# Reshaping a helical minibinder against a mayfly C-type lectin domain

The starting design is a 91-residue helical minibinder that lays its third and fourth helices against a C-type lectin domain-containing protein from Baetidae, possibly a single domain of that protein.

Target: MIFKISLLLSFIILQASANEKVNIGGKEYFISTDELTWTKAADACHAMQMKMYAIESDEENTAVFDYLNTNGYDSIYLWTGGKELNDTATTDGIWTWVDLDLTFGFTDWASTRPNPFARHFCVYLSTWSWSNYWLDGDCGAPNKYICETY

Starting binder: MSLPEKYYEIVKEELKKDDREEIIKKFKEIYEEIKKIAEEILKKEGKSDIEVERLGDLFEAYIVGLEKGPDLEKLKEEILKSYEELLESLK

Folding the sequences together gives this model.
């Protein structure tokens, strides 16, 4: 009885880890099943010794979107580590990958974004299979989130 | 009646059309209406309305799909599915 319960528990734990932590292009990511505000999502990533996903290149952006679209993570919204630094609602605002203290270089905004007239200071992904891009959103909105290893 | 429920009937009727450009034009009109509503709420209340923001995001994605995306009939099916999922999530 005890040995059967131990084996089942080990199998369940392994399955959960495999479904939430993934390797894409040689880097490890975590894709949440829970929805959190941006700040709480950042805390959750940090508690796992990870950073929020920072999208530094077109190659990384494409590989991650392709994975999401083909592995059951399409048609959702995912918080990234992107945030407007000075909290202004202008197009001249400074966008950074917060965990890296790195100003945006590569971007993949939807064509109407960022929206300079909204209080949208945090960056999330749209993973629709025909509309993969970045959106600016209210940091207090609940979304799923994506972490990556440092 | 919520804003997503209001536009659902319009979306269903619009997707009966075969002219991709007519559908795009109508969805762009709706998107601009939603953006104006979102801006007015933000100005009056000092905070965003999450339901209105999600609806705007959805129409933004639909327009992109209609402009660049797959076969129209497949796209219509995906649009209706995603819209109905939104309506379900509001219950």
């Amino acid at each position: 009885m005890i040995f059967k319960i131990s084996l089942l528990l080990s199998f369940i734990i392994l399955q959960a880890s495999a479904n939430e932590k993934v390797n894409i292009g040689g880097k490890e990511y975590f894709i949440s099943t829970d929805e959190l505000t941006w700040t709480k999502a950042a805390d959750a990533c940090h508690a796992m010794q990870m950073k929020m996903y920072a999208i530094e290149s077109d190659e990384e952006n494409t590989a991650v979107f392709d994975y999401l679209n083909t592995n059951g993570y399409d048609s959702i919204y995912l918080w990234t580590g992107g945030k407007e630094l000075n909290d202004t609602a202008t197009t001249d605002g400074i966008w950074t990958w917060v965990d890296l203290d790195l100003t945006f270089g590569f971007t993949d905004w939807a064509s109407t974004r960022p929206n300079p007239f909204a209080r949208h200071f945090c960056v999330y992904l749209s993973t629709w299979s025909w509309s993969n891009y970045w959106l600016d959103g209210d940091c207090g909105a609940p979304n799923k989130y994506i972490c990556e290893t440092y | 009646m919520s804003l997503p429920e209001k536009y659902y009937e319009i979306v269903k009727e619009e997707l009966k059309k075969d002219d991709r450009e007519e559908i795009i034009k109508k969805f762009k009109e709706i998107y601009e209406e939603i953006k104006k509503i979102a801006e007015e709420i933000l100005k009056k209340e000092g905070k965003s309305d999450i339901e209105v923001e999600r609806l705007g995001d959805l129409f933004e994605a639909y327009i992109v799909g209609l402009e660049k995306g797959p076969d129209l009939e497949k796209l219509k099916e995906e649009i209706l599915k995603s819209y109905e999922e939104l309506l379900e999530s509001l219950k």

All structures and binding effects here are computed estimates, and none has been tested experimentally.

On binder helix 3, Asp57 and Glu60 form salt bridges with target Arg113, while the backbone of Ala61 hydrogen-bonds to target Ser131 and Tyr133. Helix 4 and the preceding loop rest against target Trp128 and Trp130. Each variant is built on the current lead, the best design so far, and compared with it.

## L58M and E60A

L58M with E60A scores far below the starting design. Binder Leu58 normally packs against target Trp128, and alanine at 60 cannot reproduce glutamate's bonds to target Thr112 and Arg113. The variant has no reliable pose, so its own contacts cannot be read.

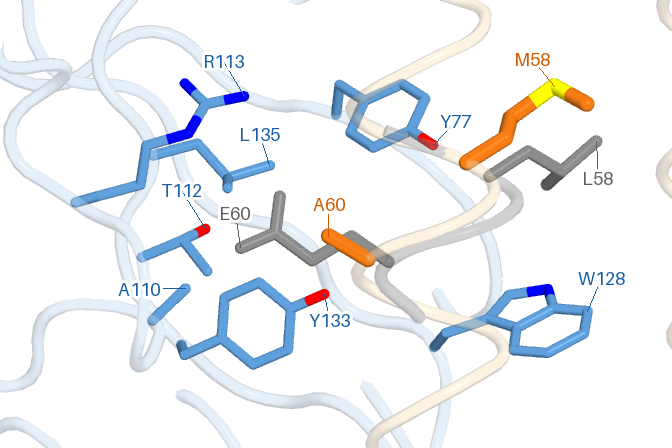
E60A and L58M near target Thr112, Arg113 and Trp128, with old side chains gray, new ones orange and target residues blue. These views use one predicted model apiece and draw its polar contacts as dashes; the discussion ignores those that don't recur across predictions.

## E53N, E60D, V64I and S82A

With E53N, E60D, V64I and S82A, the modelled interaction gets much weaker, and the binder's placement is uncertain. Aspartate keeps the charge at 60 but may fall short of target Arg113. Isoleucine also adds bulk beside target Ser131 and Tyr133.

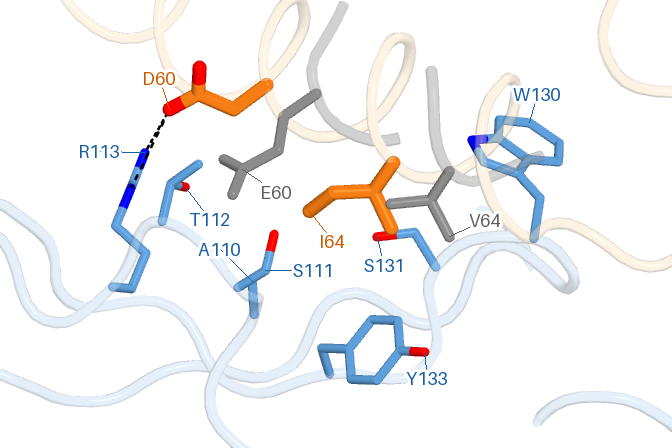
V64I and E60D with target Thr112, Arg113, Ser131 and Tyr133.

## E53N, L58M, A61K and S82T

Combining E53N, L58M, A61K and S82T scores far below the lead, without a dependable pose. The original binder residues at 58, 61 and 82 all touch target Trp128, and Glu53 bonds to target His120, so no single cause stands out.

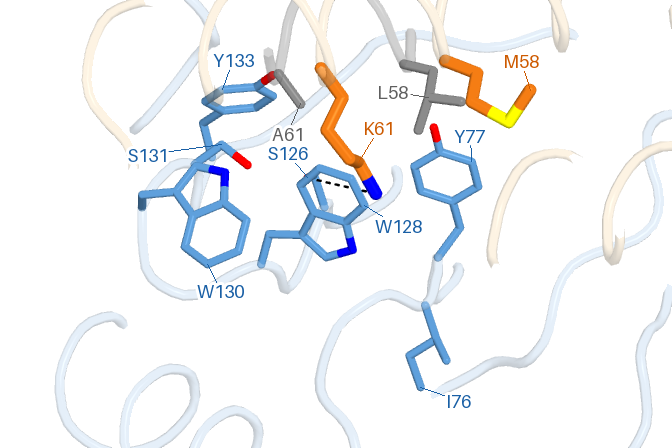
A61K and L58M with target Tyr77, Ser126 and Trp128.

## E53Y and R54K

E53Y plus R54K weakens the modelled interaction. Binder Tyr53 packs against target Ala118 and His120 but loses glutamate's hydrogen bond. Binder Lys54 still bonds to the backbone of target Pro142, yet misses Tyr77 and Asn143, which arginine's broader tip reaches.

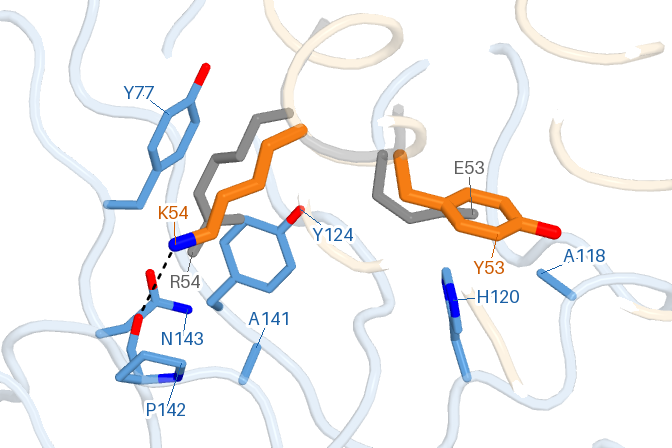
R54K and E53Y with target Tyr77, His120, Pro142 and Asn143.

## L42Y, E53L, D57I and E60W

The variant carrying L42Y, E53L, D57I and E60W scores far lower and cannot be placed with confidence. Hydrophobic side chains replace the binder acids that bond to target Thr112, Arg113, His120 and Tyr124, probably leaving that polar patch unsatisfied.

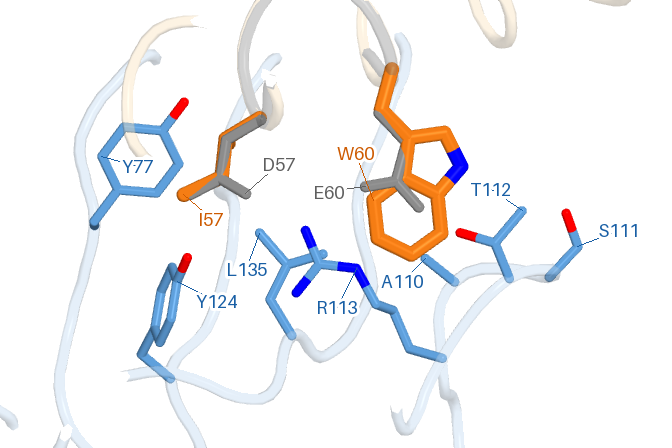
E60W and D57I, laid onto the earlier design's pose, near target Tyr77, Arg113 and Tyr124.

## K74E

K74E scores above the starting design and becomes the current lead. Neither side chain at this helix 4 position holds a steady target contact. Elsewhere, binder Ser48 gains a hydrogen bond to target Asp138, and binder Glu78 loses one to target Trp130. These shifts do not clearly explain the gain.

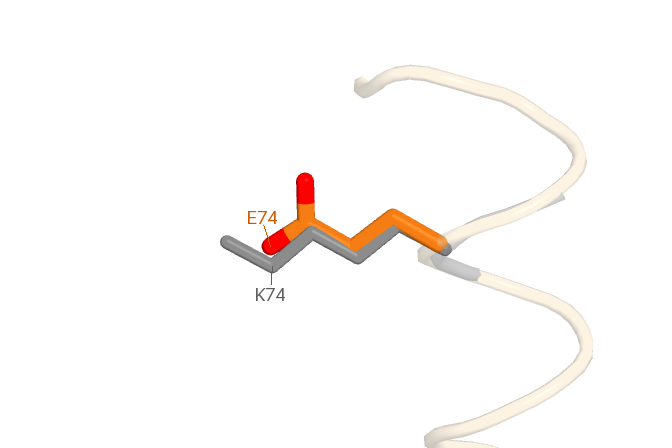
K74E, with no target residue close enough to be drawn.

## L42F, V64S, E78N and I79L

Together, L42F, V64S, E78N and I79L make the modelled interaction much weaker. Binder Phe42 loses target Ala118, Ser64 only grazes the surface valine covered, and Leu79 no longer rests on target Trp128. Binder Asn78 still meets target Trp130, but thinner packing overall is a plausible cause.

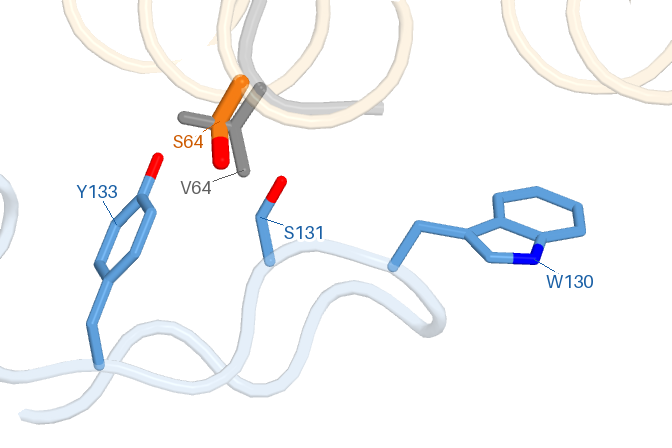
V64S with target Trp130, Ser131 and Tyr133.

## L42M, K68R, L75A and S82H

The set L42M, K68R, L75A and S82H lands far below the lead, with no trustworthy pose. Alanine at 75 removes much of a side chain that covers target Trp130, though the other changes may matter too.

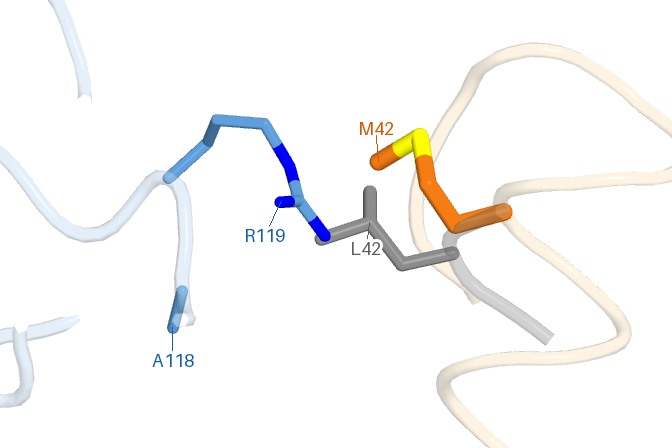
L42M beside target Ala118 and Arg119.

## L58I, E60M, L75F and I79V

Introducing L58I, E60M, L75F and I79V greatly weakens the modelled interaction and leaves the pose unresolved. Methionine cannot replace glutamate's polar bonds, while the changes at 75 and 79 reshape the binder surface facing target Trp128 and Trp130.

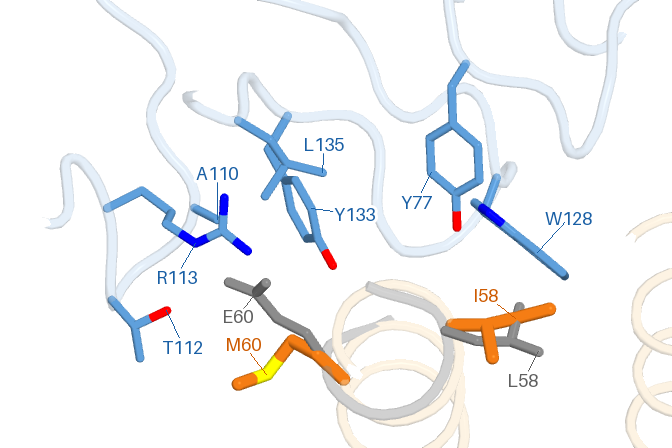
E60M and L58I with target Tyr77, Thr112 and Arg113.

## G65I

G65I alone scores far below the lead, and no convincing pose emerges. Binder Gly65 sits on helix 3, just brushing target Trp130 and Ser131. A branched side chain probably has no room there.

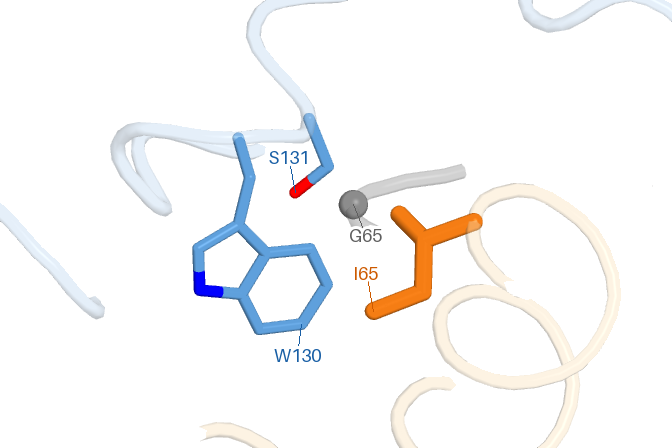
G65I beside target Trp130 and Ser131.

## P70V

With P70V, the modelled interaction gets much weaker and the placement becomes unreliable. Binder Pro70 makes only slight contact with target Trp130, which explains little. Proline's rigidity may help shape the loop in this particular sequence.

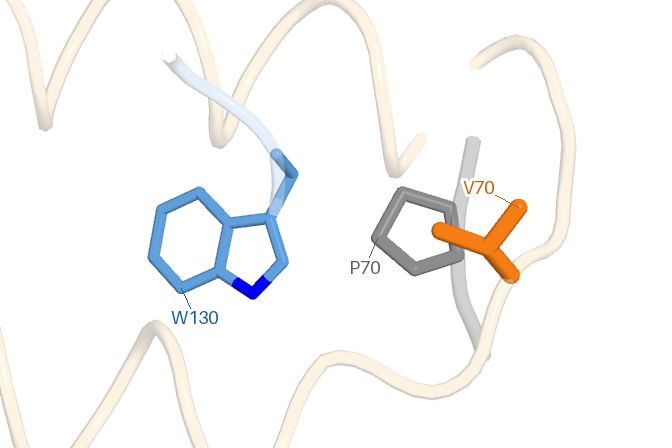
P70V, laid onto the earlier design's pose, beside target Trp130.

## Y62S

Y62S scores far below the current lead. Binder Tyr62 packs against target Trp128, whereas serine hardly reaches it, and binder Val64 loses its packing on target Ser131. With these neighbours, the ring seems to provide needed support.

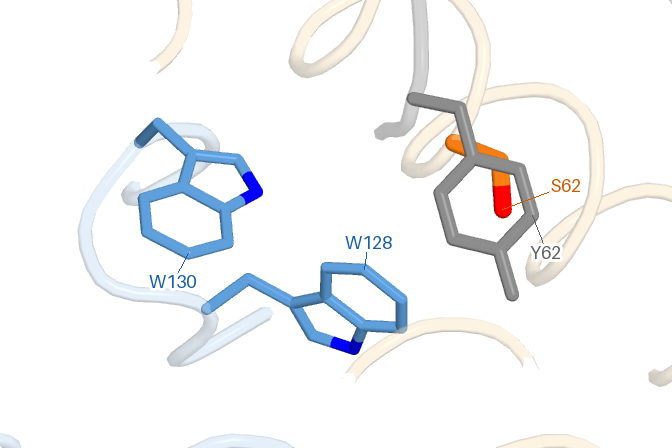
Y62S with target Trp128 and Trp130.

## K68R and P70S

Pairing K68R with P70S gives a much weaker modelled interaction and an uncertain pose. Both original binder residues merely skim target Trp130, so lost contacts offer little explanation.

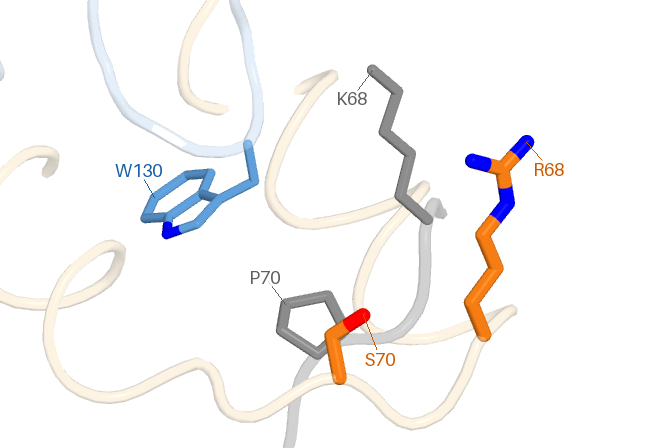
K68R and P70S, laid onto the earlier design's pose, beside target Trp130.

## E60Q, A61K, P70V and E78K

E60Q, A61K, P70V and E78K together score above the lead, and all are carried forward. Binder Gln60 keeps the bond to target Thr112 and adds one to Tyr133. It gives up the salt bridge to target Arg113, which binder Glu53 now takes on. Binder Lys61 reaches beyond alanine to hydrogen-bond with target Tyr77 and Ser126.

Binder Val70 packs against target Trp130. Binder Lys78 lies along target Trp128, Ser129 and Trp130 and forms a salt bridge with target Asp74. Lysine suits such sites because its hydrocarbon stem can cover rings while its tip finds polar partners. No change can be credited alone, and P70V's poor showing by itself indicates that context matters.

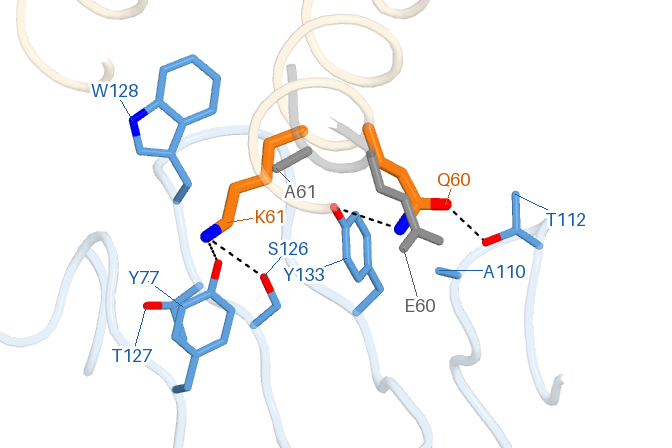
A61K and E60Q with target Tyr77, Thr112, Ser126 and Tyr133.

## Y62S and L75I

The modelled interaction gets stronger with Y62S and L75I, making this the current lead. Binder Ser62 again hardly reaches target Trp128, and Ile75 covers both tryptophans as leucine did. Binder Ser82 gains a hydrogen bond to target Trp128, while binder Lys61 leaves target Ser126 and packs on Tyr133. Perhaps Lys61 and Lys78, now lying against that tryptophan, make the binder's tyrosine dispensable.

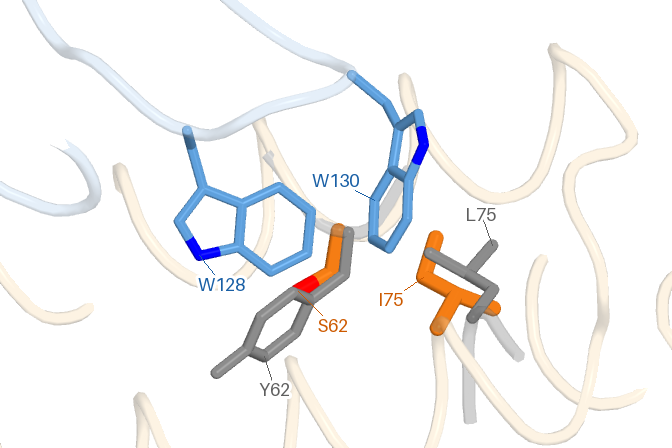
L75I and Y62S with target Trp128 and Trp130.

## K47N, K68E, E74D and I75L

Making K47N, K68E, E74D and I75L drops the design far below the lead. Binder Glu68 loses lysine's hydrogen bond to the target Trp130 backbone, and the shorter binder Asp74 loses glutamate's packing on that residue. Binder Leu75 keeps its contacts and Asn47 stays peripheral. Bonds from binder Gln60 to target Tyr133 and binder Lys61 to target Tyr77 also disappear, suggesting a wider disturbance.

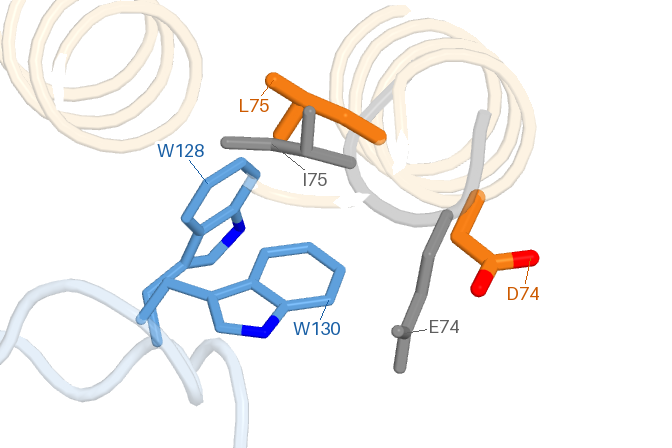
I75L and E74D with target Trp128 and Trp130.

## Y31R, Q60E, I75R and K78R

Y31R, Q60E, I75R and K78R yield a much weaker modelled interaction, with no credible pose. Binder Tyr31 and Gln60 both bond to target Thr112 in the lead. Arginine at 75 also puts charge where isoleucine covers the target tryptophans, which may be costly.

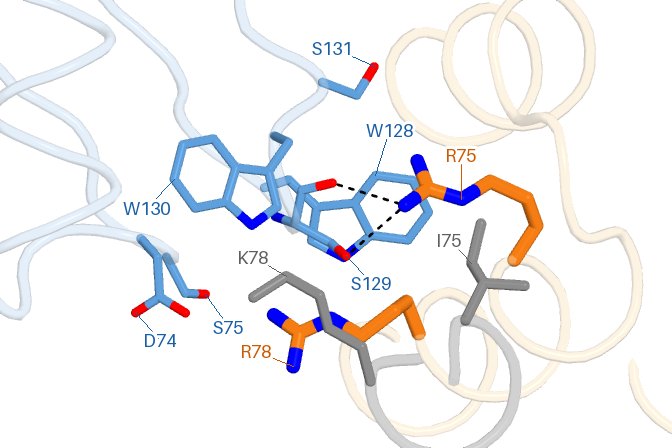
K78R and I75R with target Asp74, Trp128 and Trp130.

## E53W, Q60I, K61I and I75W

The combination of E53W, Q60I, K61I and I75W scores below the lead. Binder Trp53 packs on target Ala118 and His120 but loses the Arg113 salt bridge, and binder Ile60 has no steady contact. Binder Ile61 packs widely but cannot hydrogen-bond to target Tyr77, while binder Trp75 loses target Trp128. Binder Asp57 also switches partners. Hydrophobic packing apparently fails to repay the lost polar network.

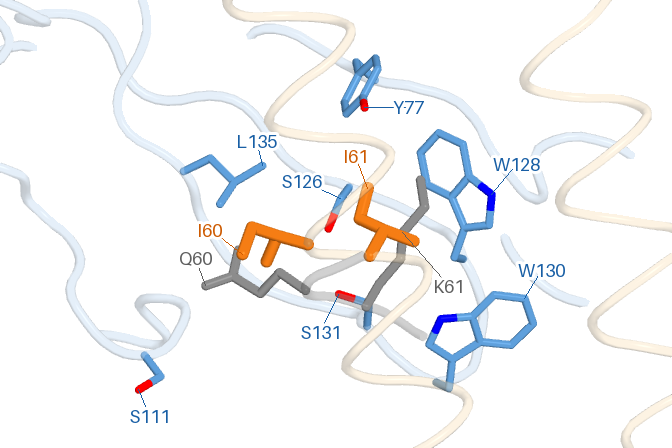
K61I and Q60I with target Tyr77, Ser126, Trp128 and Ser131.

## What this target wants

The best design carries E60Q, A61K, Y62S, P70V, K74E, L75I and E78K. It scores far above the start and has a confidently predicted interface.

Final binder: MSLPEKYYEIVKEELKKDDREEIIKKFKEIYEEIKKIAEEILKKEGKSDIEVERLGDLFQKSIVGLEKGVDLEEIKEKILKSYEELLESLK

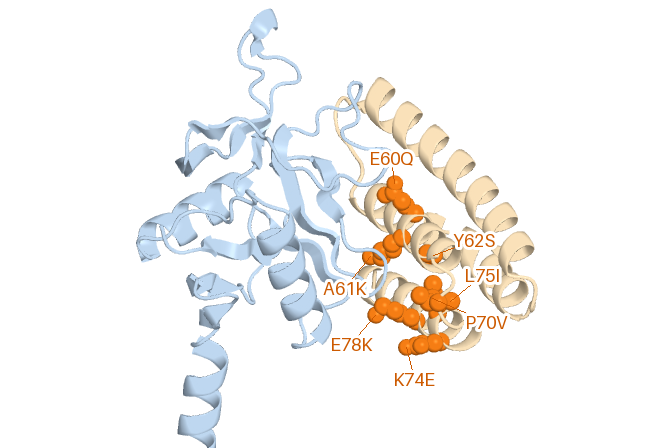
The final complex, with the target pale blue, the binder pale orange and side chains that differ from the start as orange spheres.

The predictions favor a polar face on binder helix 3. Glu53 pairs with target Arg113, Arg54 reaches target Tyr77 and Asn143, and Asp57 bonds to target Tyr77, Ser126 and Tyr133. Binder Gln60 and Lys61 extend that network, while Gly65 lets the backbone approach target Ser131.

Around target Trp128 and Trp130, they favor medium-sized aliphatic residues at binder positions 70, 75 and 79. These are flanked by binder Lys68, which bonds to the target backbone, and Lys78, which reaches target Asp74.

The models argue against bulk at 65 and against sets of changes that make positions 53, 57 and 60 hydrophobic. Most of this evidence comes from combined changes. Both P70V and Y62S score far lower alone on an earlier lead yet belong to the final design, so judge each change alongside its neighbours.